# Shaping a nanobody against a MoaD/ThiS family protein

The target is a MoaD/ThiS family protein from an unclassified Streptomyces, possibly a single domain of it.

Target sequence: MYRVTIIRKGQPADRRTATTGGDLRNIVYDVIRAEGSEITDSDHSGLIRLIGNARSMADVDGFAALEFGDTAITIRSHIA

Starting nanobody: QVQLQESGGGLVQPGGSLRLSCAASGSSISGYYIGWYRQAPGKQREPVAISLSIGEADYAEPVKGRFTISRDNAQNKVYLQMNSLKPEDTAVYYCWLYDPRLFTSSWGQGTQVTVSS

Predicted complex (target, then binder):
Amino acid sequence: MYRVTIIRKGQPADRRTATTGGDLRNIVYDVIRAEGSEITDSDHSGLIRLIGNARSMADVDGFAALEFGDTAITIRSHIA
Amino acid sequence: QVQLQESGGGLVQPGGSLRLSCAASGSSISGYYIGWYRQAPGKQREPVAISLSIGEADYAEPVKGRFTISRDNAQNKVYLQMNSLKPEDTAVYYCWLYDPRLFTSSWGQGTQVTVSS
Repeated sequence: MYRVTIIRKGQPADRRTATTGGDLRNIVYDVIRAEGSEITDSDHSGLIRLIGNARSMADVDGFAALEFGDTAITIRSHIA
Repeated sequence: QVQLQESGGGLVQPGGSLRLSCAASGSSISGYYIGWYRQAPGKQREPVAISLSIGEADYAEPVKGRFTISRDNAQNKVYLQMNSLKPEDTAVYYCWLYDPRLFTSSWGQGTQVTVSS
């Protein structure tokens, strides 16, 4: 389980929960589309790798982040 | 290669305040995430407060409203203002720098914070 926070300058934080890597990917894609960016077929494999790396880092260190323009997505893992 | 050096730790009474500093060298902190983790005895190291490259911050729930992170890009430093300290804040506090494009981290050596009567 991941706590996911979408952070934009001057706006309230948007907090969500992701249970699976698919949930995390859907959140990231929603953010990219909301920024008005297009996601090409060639972008998909690169984004999947970036999301996977961020998930892995959150699992190990408890925190990871992705940045898209002026938007950050932070990922905190549940720590027992 | 970035090197991180913490300072400002010490012994303080409950309810007191401390200000931690982290000096970075070898690269500008601009464009990186930089912040603080802590490790209490017998516990896993945990993220406390992270200053994001967009100028916002992410805080752990137990420290929200009590701790404030700030950065000084001109001096290449990050600070953690810790107010209303509690015994459960006792830990070694580590400065941490993260490149969100490469998923690589750098760690400081840590500074001890002890909150006790």

Numbering runs sequentially along each chain, without an antibody scheme, and every edited residue belongs to the binder.

The site spans a target helix bearing Leu50, Ala54, Met57 and Asp61, and strands where nonpolar Ile7, Phe63 and Ala65 lie among charged residues such as Glu67 and Arg76. Of the binder's variable loops, CDR1 and CDR2 face the strands, while CDR3 reaches the helix. All structures and outcomes here are computed predictions, untested by experiment. Each trial is compared with the reference, the best design so far.

## The strands and the loops facing them

Problem 1. In CDR1, Tyr33 rests on target Ala65; Ile34, like Arg101 in CDR3, has no steady contact. What happens to binding with Y33S, I34M and R101L?

Solution. Predicted binding decreases, so the start remains the reference. Ser33 hydrogen-bonds to target Glu67 but leaves Ala65. The bond may not repay the lost ring packing, though the other edits could contribute.

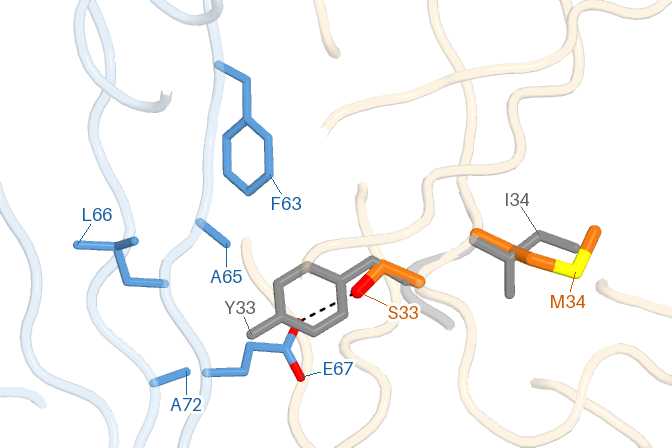
Y33S and I34M near target Ala65 and Glu67, with old side chains gray, new ones orange and target residues blue. In every panel, a dashed line is a polar contact in that particular model; some don't hold up in repeat predictions, and the text doesn't count them.

Problem 2. Tyr33 touches target Ala65, and Glu56 in CDR2 lies against target Ile7 and Lys9. If the reference acquires Y33H and E56L, which way does binding move?

Solution. Upward, by prediction, and this becomes the reference. His33 contacts target Ala65 and Glu67, while Leu56 keeps its predecessor's partners. The backbone of binder Ile54 also gains a hydrogen bond to target Glu67. A compact polar ring plausibly suits that acidic edge, and leucine the hydrocarbon of target Ile7 and Lys9.

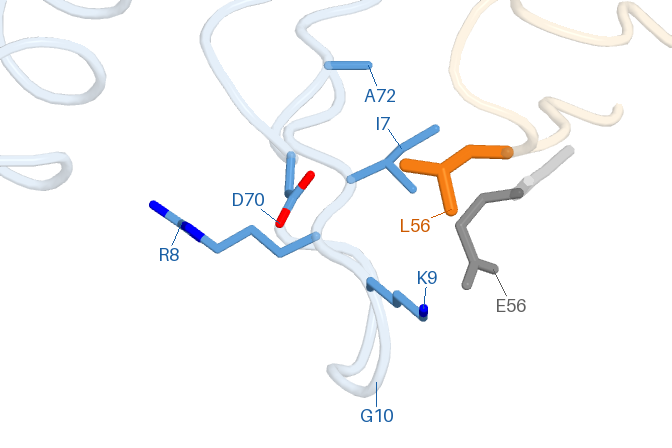
E56L beside target Ile7, Arg8 and Lys9.

Problem 3. In CDR2, Ser53 hydrogen-bonds to target Glu67. Asp58 touches target Phe63, hydrogen-bonds to Thr74 and forms a salt bridge with Arg76. Are S53D and D58S good or bad news for binding?

Solution. Bad news: predicted binding suffers greatly, and the edits are dropped. No reliable pose emerges. Asp53 might repel target Glu67, and neutral Ser58 cannot make a salt bridge.

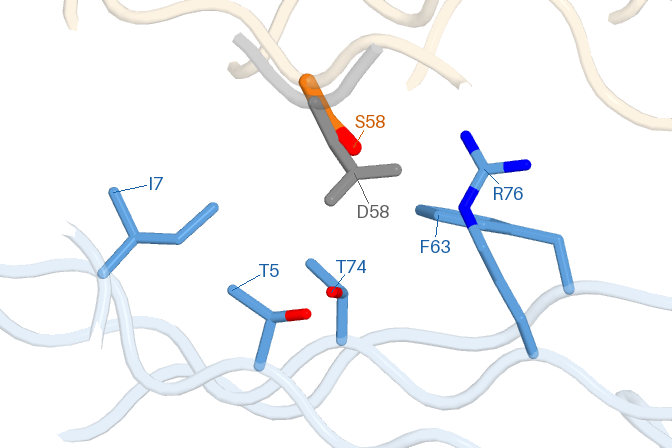
D58S, overlaid on the reference pose, near target Thr74 and Arg76.

Problem 4. In CDR2, Leu52 meets target Phe63 and Thr74, while Ile54 lies against target Glu67 and Asp70 through Ala72. Is L52I with I54Y affinity-enhancing, affinity-reducing or neutral?

Solution. Affinity-reducing, as modelled; the reference stands. Ile52 shifts to target Ala65, Glu67 and Ala72. Tyr54 loses the backbone bond to target Glu67 and only grazes Lys9, suggesting that the reshaped loop fits poorly.

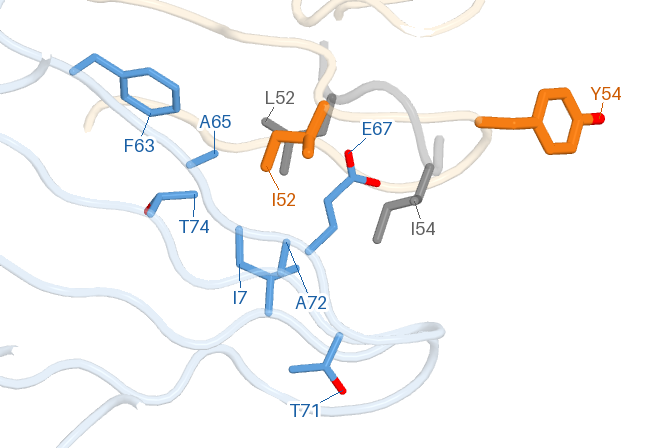
L52I and I54Y among target Phe63, Glu67 and Ala72.

Problem 5. Leu52 and CDR3's Trp96 both touch target Phe63, and Trp96 hydrogen-bonds to target Asp61. What is the expected effect of L52F with W96Y?

Solution. They are expected to diminish binding sharply and are discarded. The binder cannot be placed with confidence. Crowding by Phe52 is one possibility, but there are no contacts to confirm it.

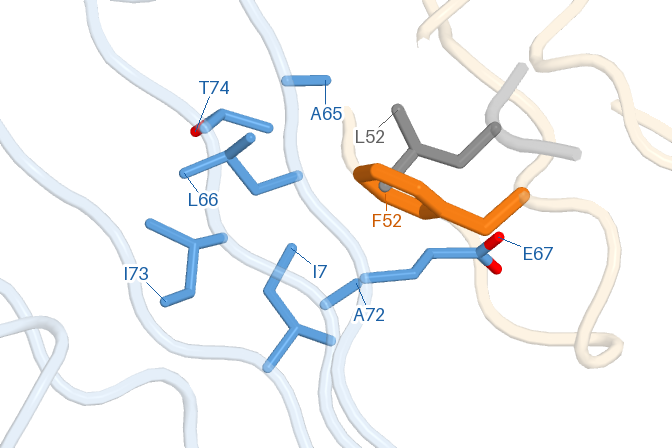
L52F near target Ala65, Ala72 and Thr74.

Problem 6. Ile34 makes no lasting contact, and Leu56 leans on target Ile7 and Lys9. With I34V and L56R, would the binder hold more firmly?

Solution. No, less firmly in the prediction, so neither is kept. Arg56 retains target Ile7 and bonds to the Arg8 backbone, but binder Trp96 loses its bond to target Asp61. A positive charge may be unwelcome beside target Arg8 and Lys9.

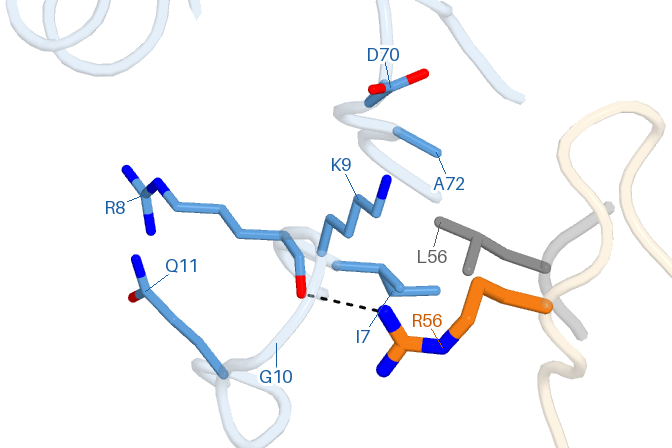
L56R beside target Ile7, Arg8 and Lys9.

Problem 7. His33 contacts target Ala65 and Glu67, and Ile54 bonds through its backbone to that glutamate. What happens to binding with H33S and I54L?

Solution. Computed binding decreases steeply; the reference holds. Ser33 scarcely reaches its partners, and Leu54 still touches target Glu67 but lacks the bond. As in trial 1, serine may be too small for position 33.

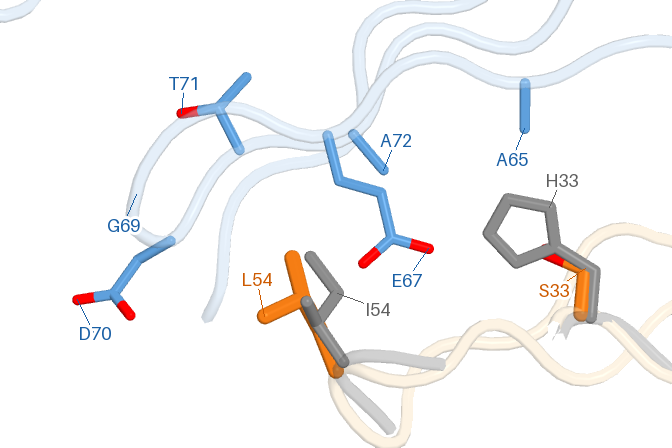
H33S and I54L around target Ala65, Glu67 and Asp70.

## The helix and the neighbouring strands

Problem 8. Asp58 engages target Phe63, Thr74 and Arg76, while Ser105 in CDR3 hydrogen-bonds to target Asp61. Which way would D58P and S105D move binding?

Solution. Far downward, the prediction says, and both are dropped. The complex has no dependable arrangement. Proline removes the charge that pairs with target Arg76 and may distort the backbone, while Asp105 could repel target Asp61.

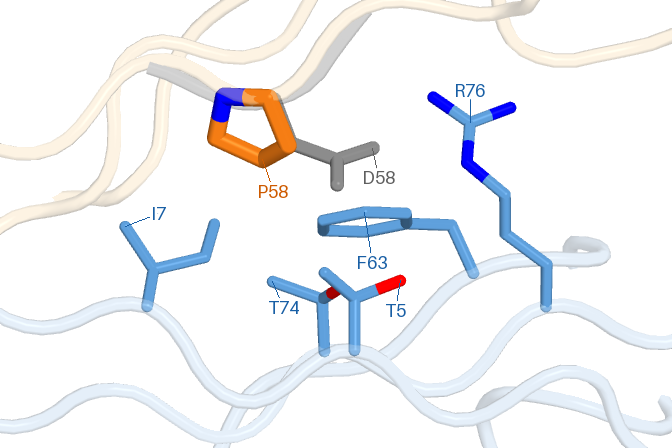
D58P, overlaid on the reference pose, near target Phe63, Thr74 and Arg76.

Problem 9. Ile54 lies along target Glu67 and Asp70 through Ala72, and Tyr98 in CDR3 rests on target Met57. Are I54L and Y98I good or bad news?

Solution. Good news: predicted binding rises, giving a new reference. Ile98 touches target Met57 and Phe63, and binder Phe103 gains target Ala54 and Met57. Leu54 keeps only target Glu67, backbone bond included. Since I54L also appears in trial 7, better nonpolar packing around Ile98 is the likelier cause, although it is not isolated.

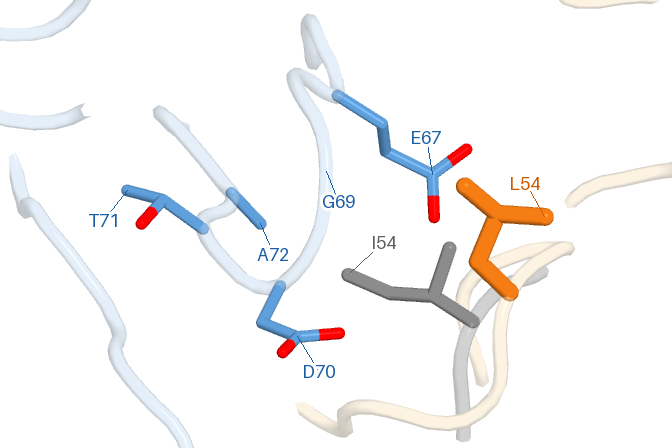
I54L beside target Glu67, Asp70 and Ala72.

Problem 10. Tyr59 in CDR2 brushes target Arg76, and Phe103 in CDR3 covers target Leu50, Asn53, Ala54, Met57 and Leu66. How would you categorise the effect of Y59E with F103K on affinity?

Solution. Affinity-reducing, by computation; the reference stays. Lys103 retains only target Met57, and Glu59 makes a backbone hydrogen bond with target Arg15. Uncovering a largely nonpolar patch probably outweighs the polar gain.

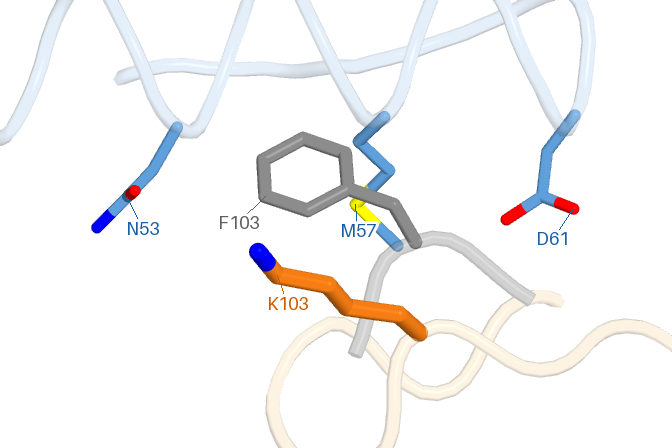
F103K near target Asn53, Met57 and Asp61, with the old binder overlaid on the new pose.

Problem 11. Leu52 now only skims target Ala65, Glu67, Ala72 and Thr74, while Trp96 touches target Phe63. What effect is expected from L52Y and W96I?

Solution. Binding is expected to diminish greatly, and neither edit survives. No trustworthy pose is found. Together with trial 5, this hints that position 52 lacks room for a ring, but both trials also change Trp96.

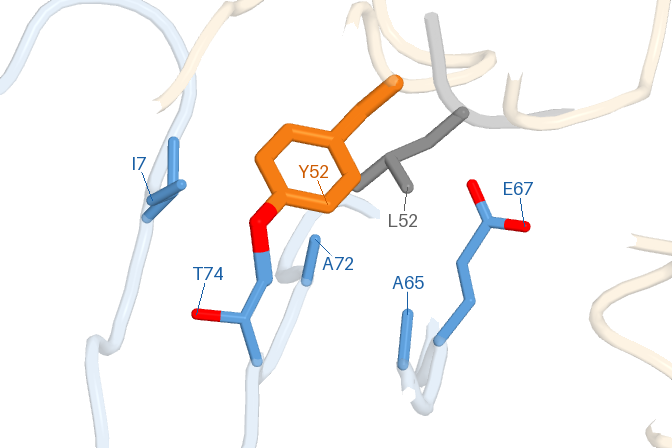
L52Y among target Ala65, Glu67 and Thr74.

Problem 12. Leu54 contacts target Glu67, Ala57 in CDR2 grazes target Ile7, and Trp96 meets target Phe63. Would L54I, A57F and W96N give a firmer hold?

Solution. Yes, a much firmer predicted hold, and this becomes the reference. Ile54 regains target Asp70, Phe57 merely grazes target Ile7, and Asn96 has no steady contact. In the binder's framework, Tyr37 reaches target Phe63, and Pro47 recovers a backbone bond to target Arg76. Removing the bulky tryptophan may let the framework settle closer, but no edit can take sole credit.

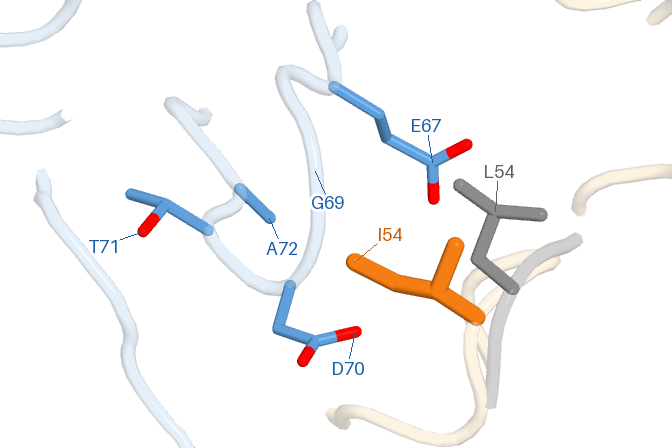
L54I beside target Glu67 and Asp70.

## Around target Glu67 and Phe63

Problem 13. Ser53 bonds to target Glu67 through side chain and backbone, and Ile98 spans target Met57 and Phe63. What happens with S53G and I98V?

Solution. Predicted binding decreases sharply, leaving the reference unchanged. Gly53 keeps only the backbone bond, and Val98 only target Met57. Both trims seem to remove useful atoms, a hydroxyl in one case and a little nonpolar reach in the other.

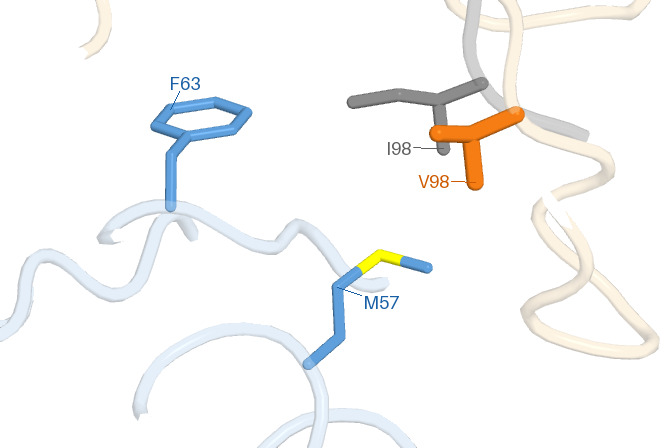
I98V beside target Met57 and Phe63.

Problem 14. His33 touches target Ala65 and Glu67, Phe57 brushes target Ile7, and Asp58 bonds to target Thr74 and Arg76. Where would H33R, F57V and D58S move binding?

Solution. A long way downward, as modelled, and none is retained. The binder's placement becomes uncertain. The lost salt bridge is again a suspect, though a long arginine may also fit badly at position 33.

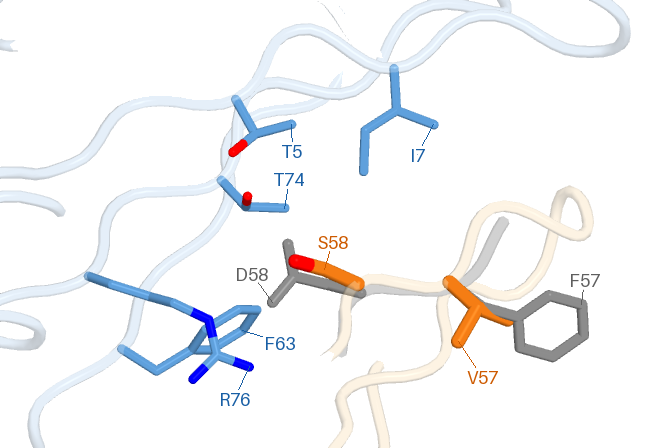
D58S and F57V, overlaid on the reference pose, near target Ile7, Thr74 and Arg76.

Problem 15. His33 and Ile54 both contact target Glu67, while Phe103 covers the target helix and Leu66. Are H33I, I54Y and F103W good or bad news?

Solution. Bad news: computed binding suffers heavily, and the reference stands. Ile33 loses target Ala65, and Tyr54 hardly reaches target Glu67. Trp103 keeps all the phenylalanine's partners, so the trouble more plausibly lies at positions 33 and 54.

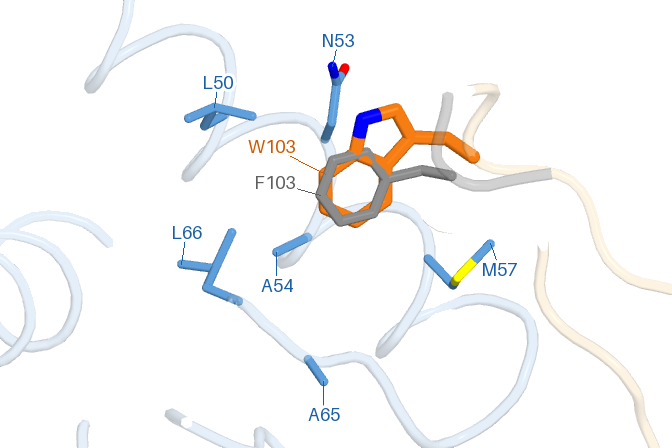
F103W against target Leu50, Met57 and Leu66.

Problem 16. Ile54 meets target Glu67 and Asp70, and Asp58 pairs with target Arg76. Does I54V with D58S count as affinity-enhancing, affinity-reducing or neutral?

Solution. Strongly affinity-reducing in the prediction, so both are discarded. No convincing pose results. Every trial that replaces Asp58 ends this way, which implicates its acidic group, although it is never edited alone.

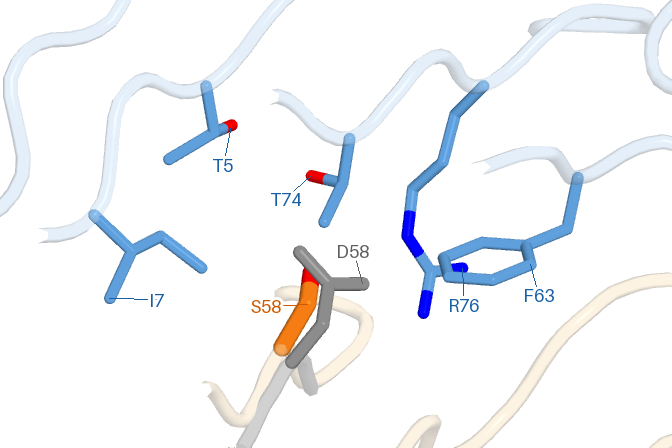
D58S, overlaid on the reference pose, beside target Phe63, Thr74 and Arg76.

Problem 17. Ser53 hydrogen-bonds to target Glu67, and Tyr59 lightly touches target Arg76. What is the expected effect of S53G with Y59D?

Solution. They are expected to diminish binding and are not kept. Gly53 again makes only the backbone bond, while Asp59 skims target Arg15 and Arg76 without a salt bridge. The added acid apparently cannot make up for the missing hydroxyl.

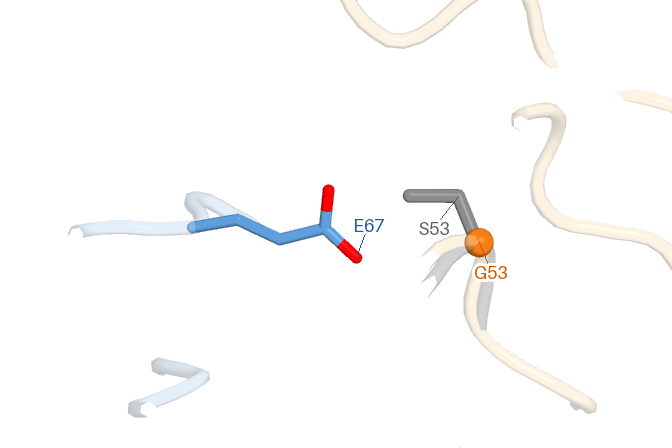
S53G beside target Glu67.

## The helix and the loop beside target Ile7

Problem 18. Leu56 lies along target Ile7, Arg8 and Lys9, while Ile98 and Phe103 share target Met57. Would L56V, I98L and F103L hold the target more firmly?

Solution. No, far less firmly by prediction; the reference remains. Val56 loses target Arg8, Leu98 loses target Phe63, and Leu103 loses target Met57. All remain nonpolar, suggesting that reach and branching matter too.

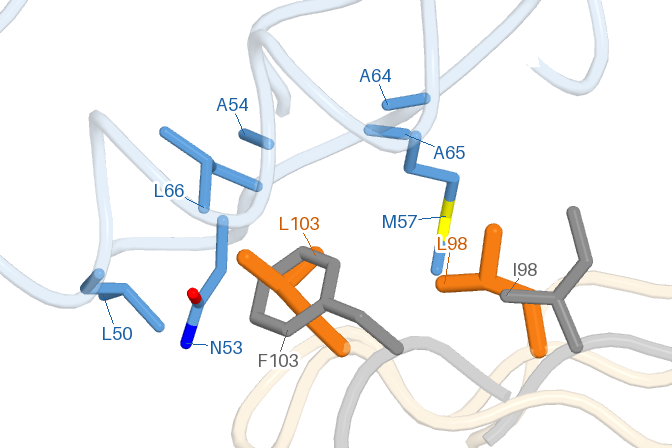
F103L and I98L near target Ala54, Met57 and Leu66.

Problem 19. His33 touches target Ala65 and Glu67, Leu56 meets target Ile7 through Lys9, and Ile98 spans target Met57 and Phe63. What happens with H33I, L56R and I98Y?

Solution. Modelled binding decreases greatly, and the edits are dropped. Arg56 bonds to the target backbone at Arg8 and Gln11, and Tyr98 does so at Ala65. However, Ile33 loses target Ala65, and binder Ile54 lets go of target Glu67. The new bonds seemingly fail to offset that disruption.

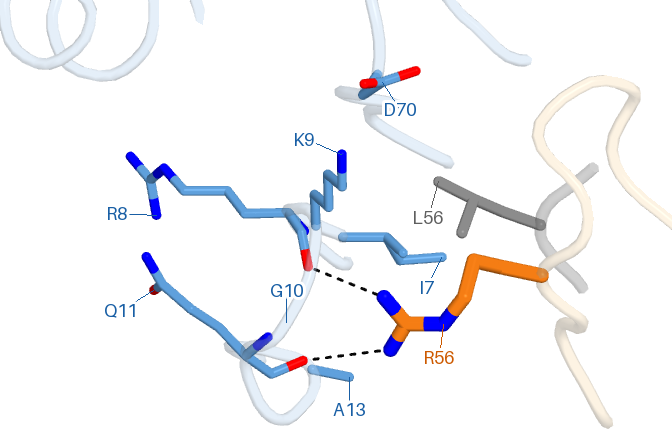
L56R near target Ile7, Arg8 and Gln11.

## The whole interface

The best design comes from trial 12 and is predicted to bind far better than the start, with a confidently modelled interface. It carries Y33H, E56L, A57F, W96N and Y98I, with position 54 back at isoleucine.

Final sequence: QVQLQESGGGLVQPGGSLRLSCAASGSSISGYHIGWYRQAPGKQREPVAISLSIGLFDYAEPVKGRFTISRDNAQNKVYLQMNSLKPEDTAVYYCNLIDPRLFTSSWGQGTQVTVSS

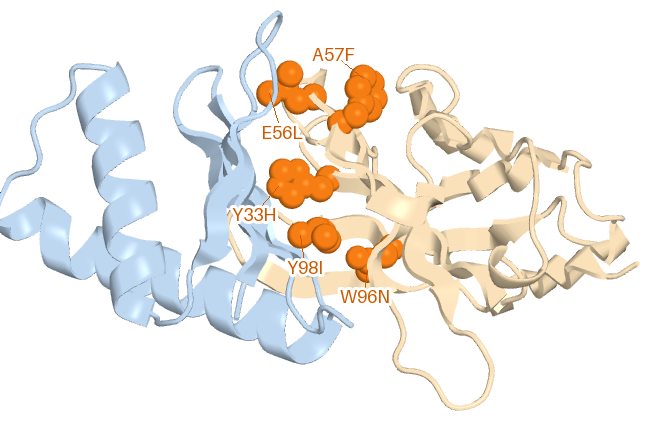
The final complex, with the target pale blue, the binder pale orange and side chains that differ from the start as orange spheres.

Because edits always come in groups, the preferences at each position are inferences. The predictions favor polar anchors in CDR2: Asp58 against target Thr74 and Arg76, and the Ser53 hydroxyl and Ile54 backbone against target Glu67. Beside them, they favor a compact histidine at 33, touching target Ala65 and Glu67.

They also favor closely fitted nonpolar side chains: Leu52 on target Phe63 and Thr74, Leu56 along target Ile7 through Lys9, Ile98 across target Met57 and Phe63, and aromatic Phe103 on the target helix. Position 96 can be small and polar, with binder Tyr37, Pro47 and Ile50 covering target Phe63.

The predictions disfavor designs that replace Asp58 or Ser53, put rings at 52 or 54, place positive charges at 33, 56 or 103, or shrink the side chains at 33, 56, 98 or 103. Extra hydrogen bonds appear to be worth little when they cost this packing.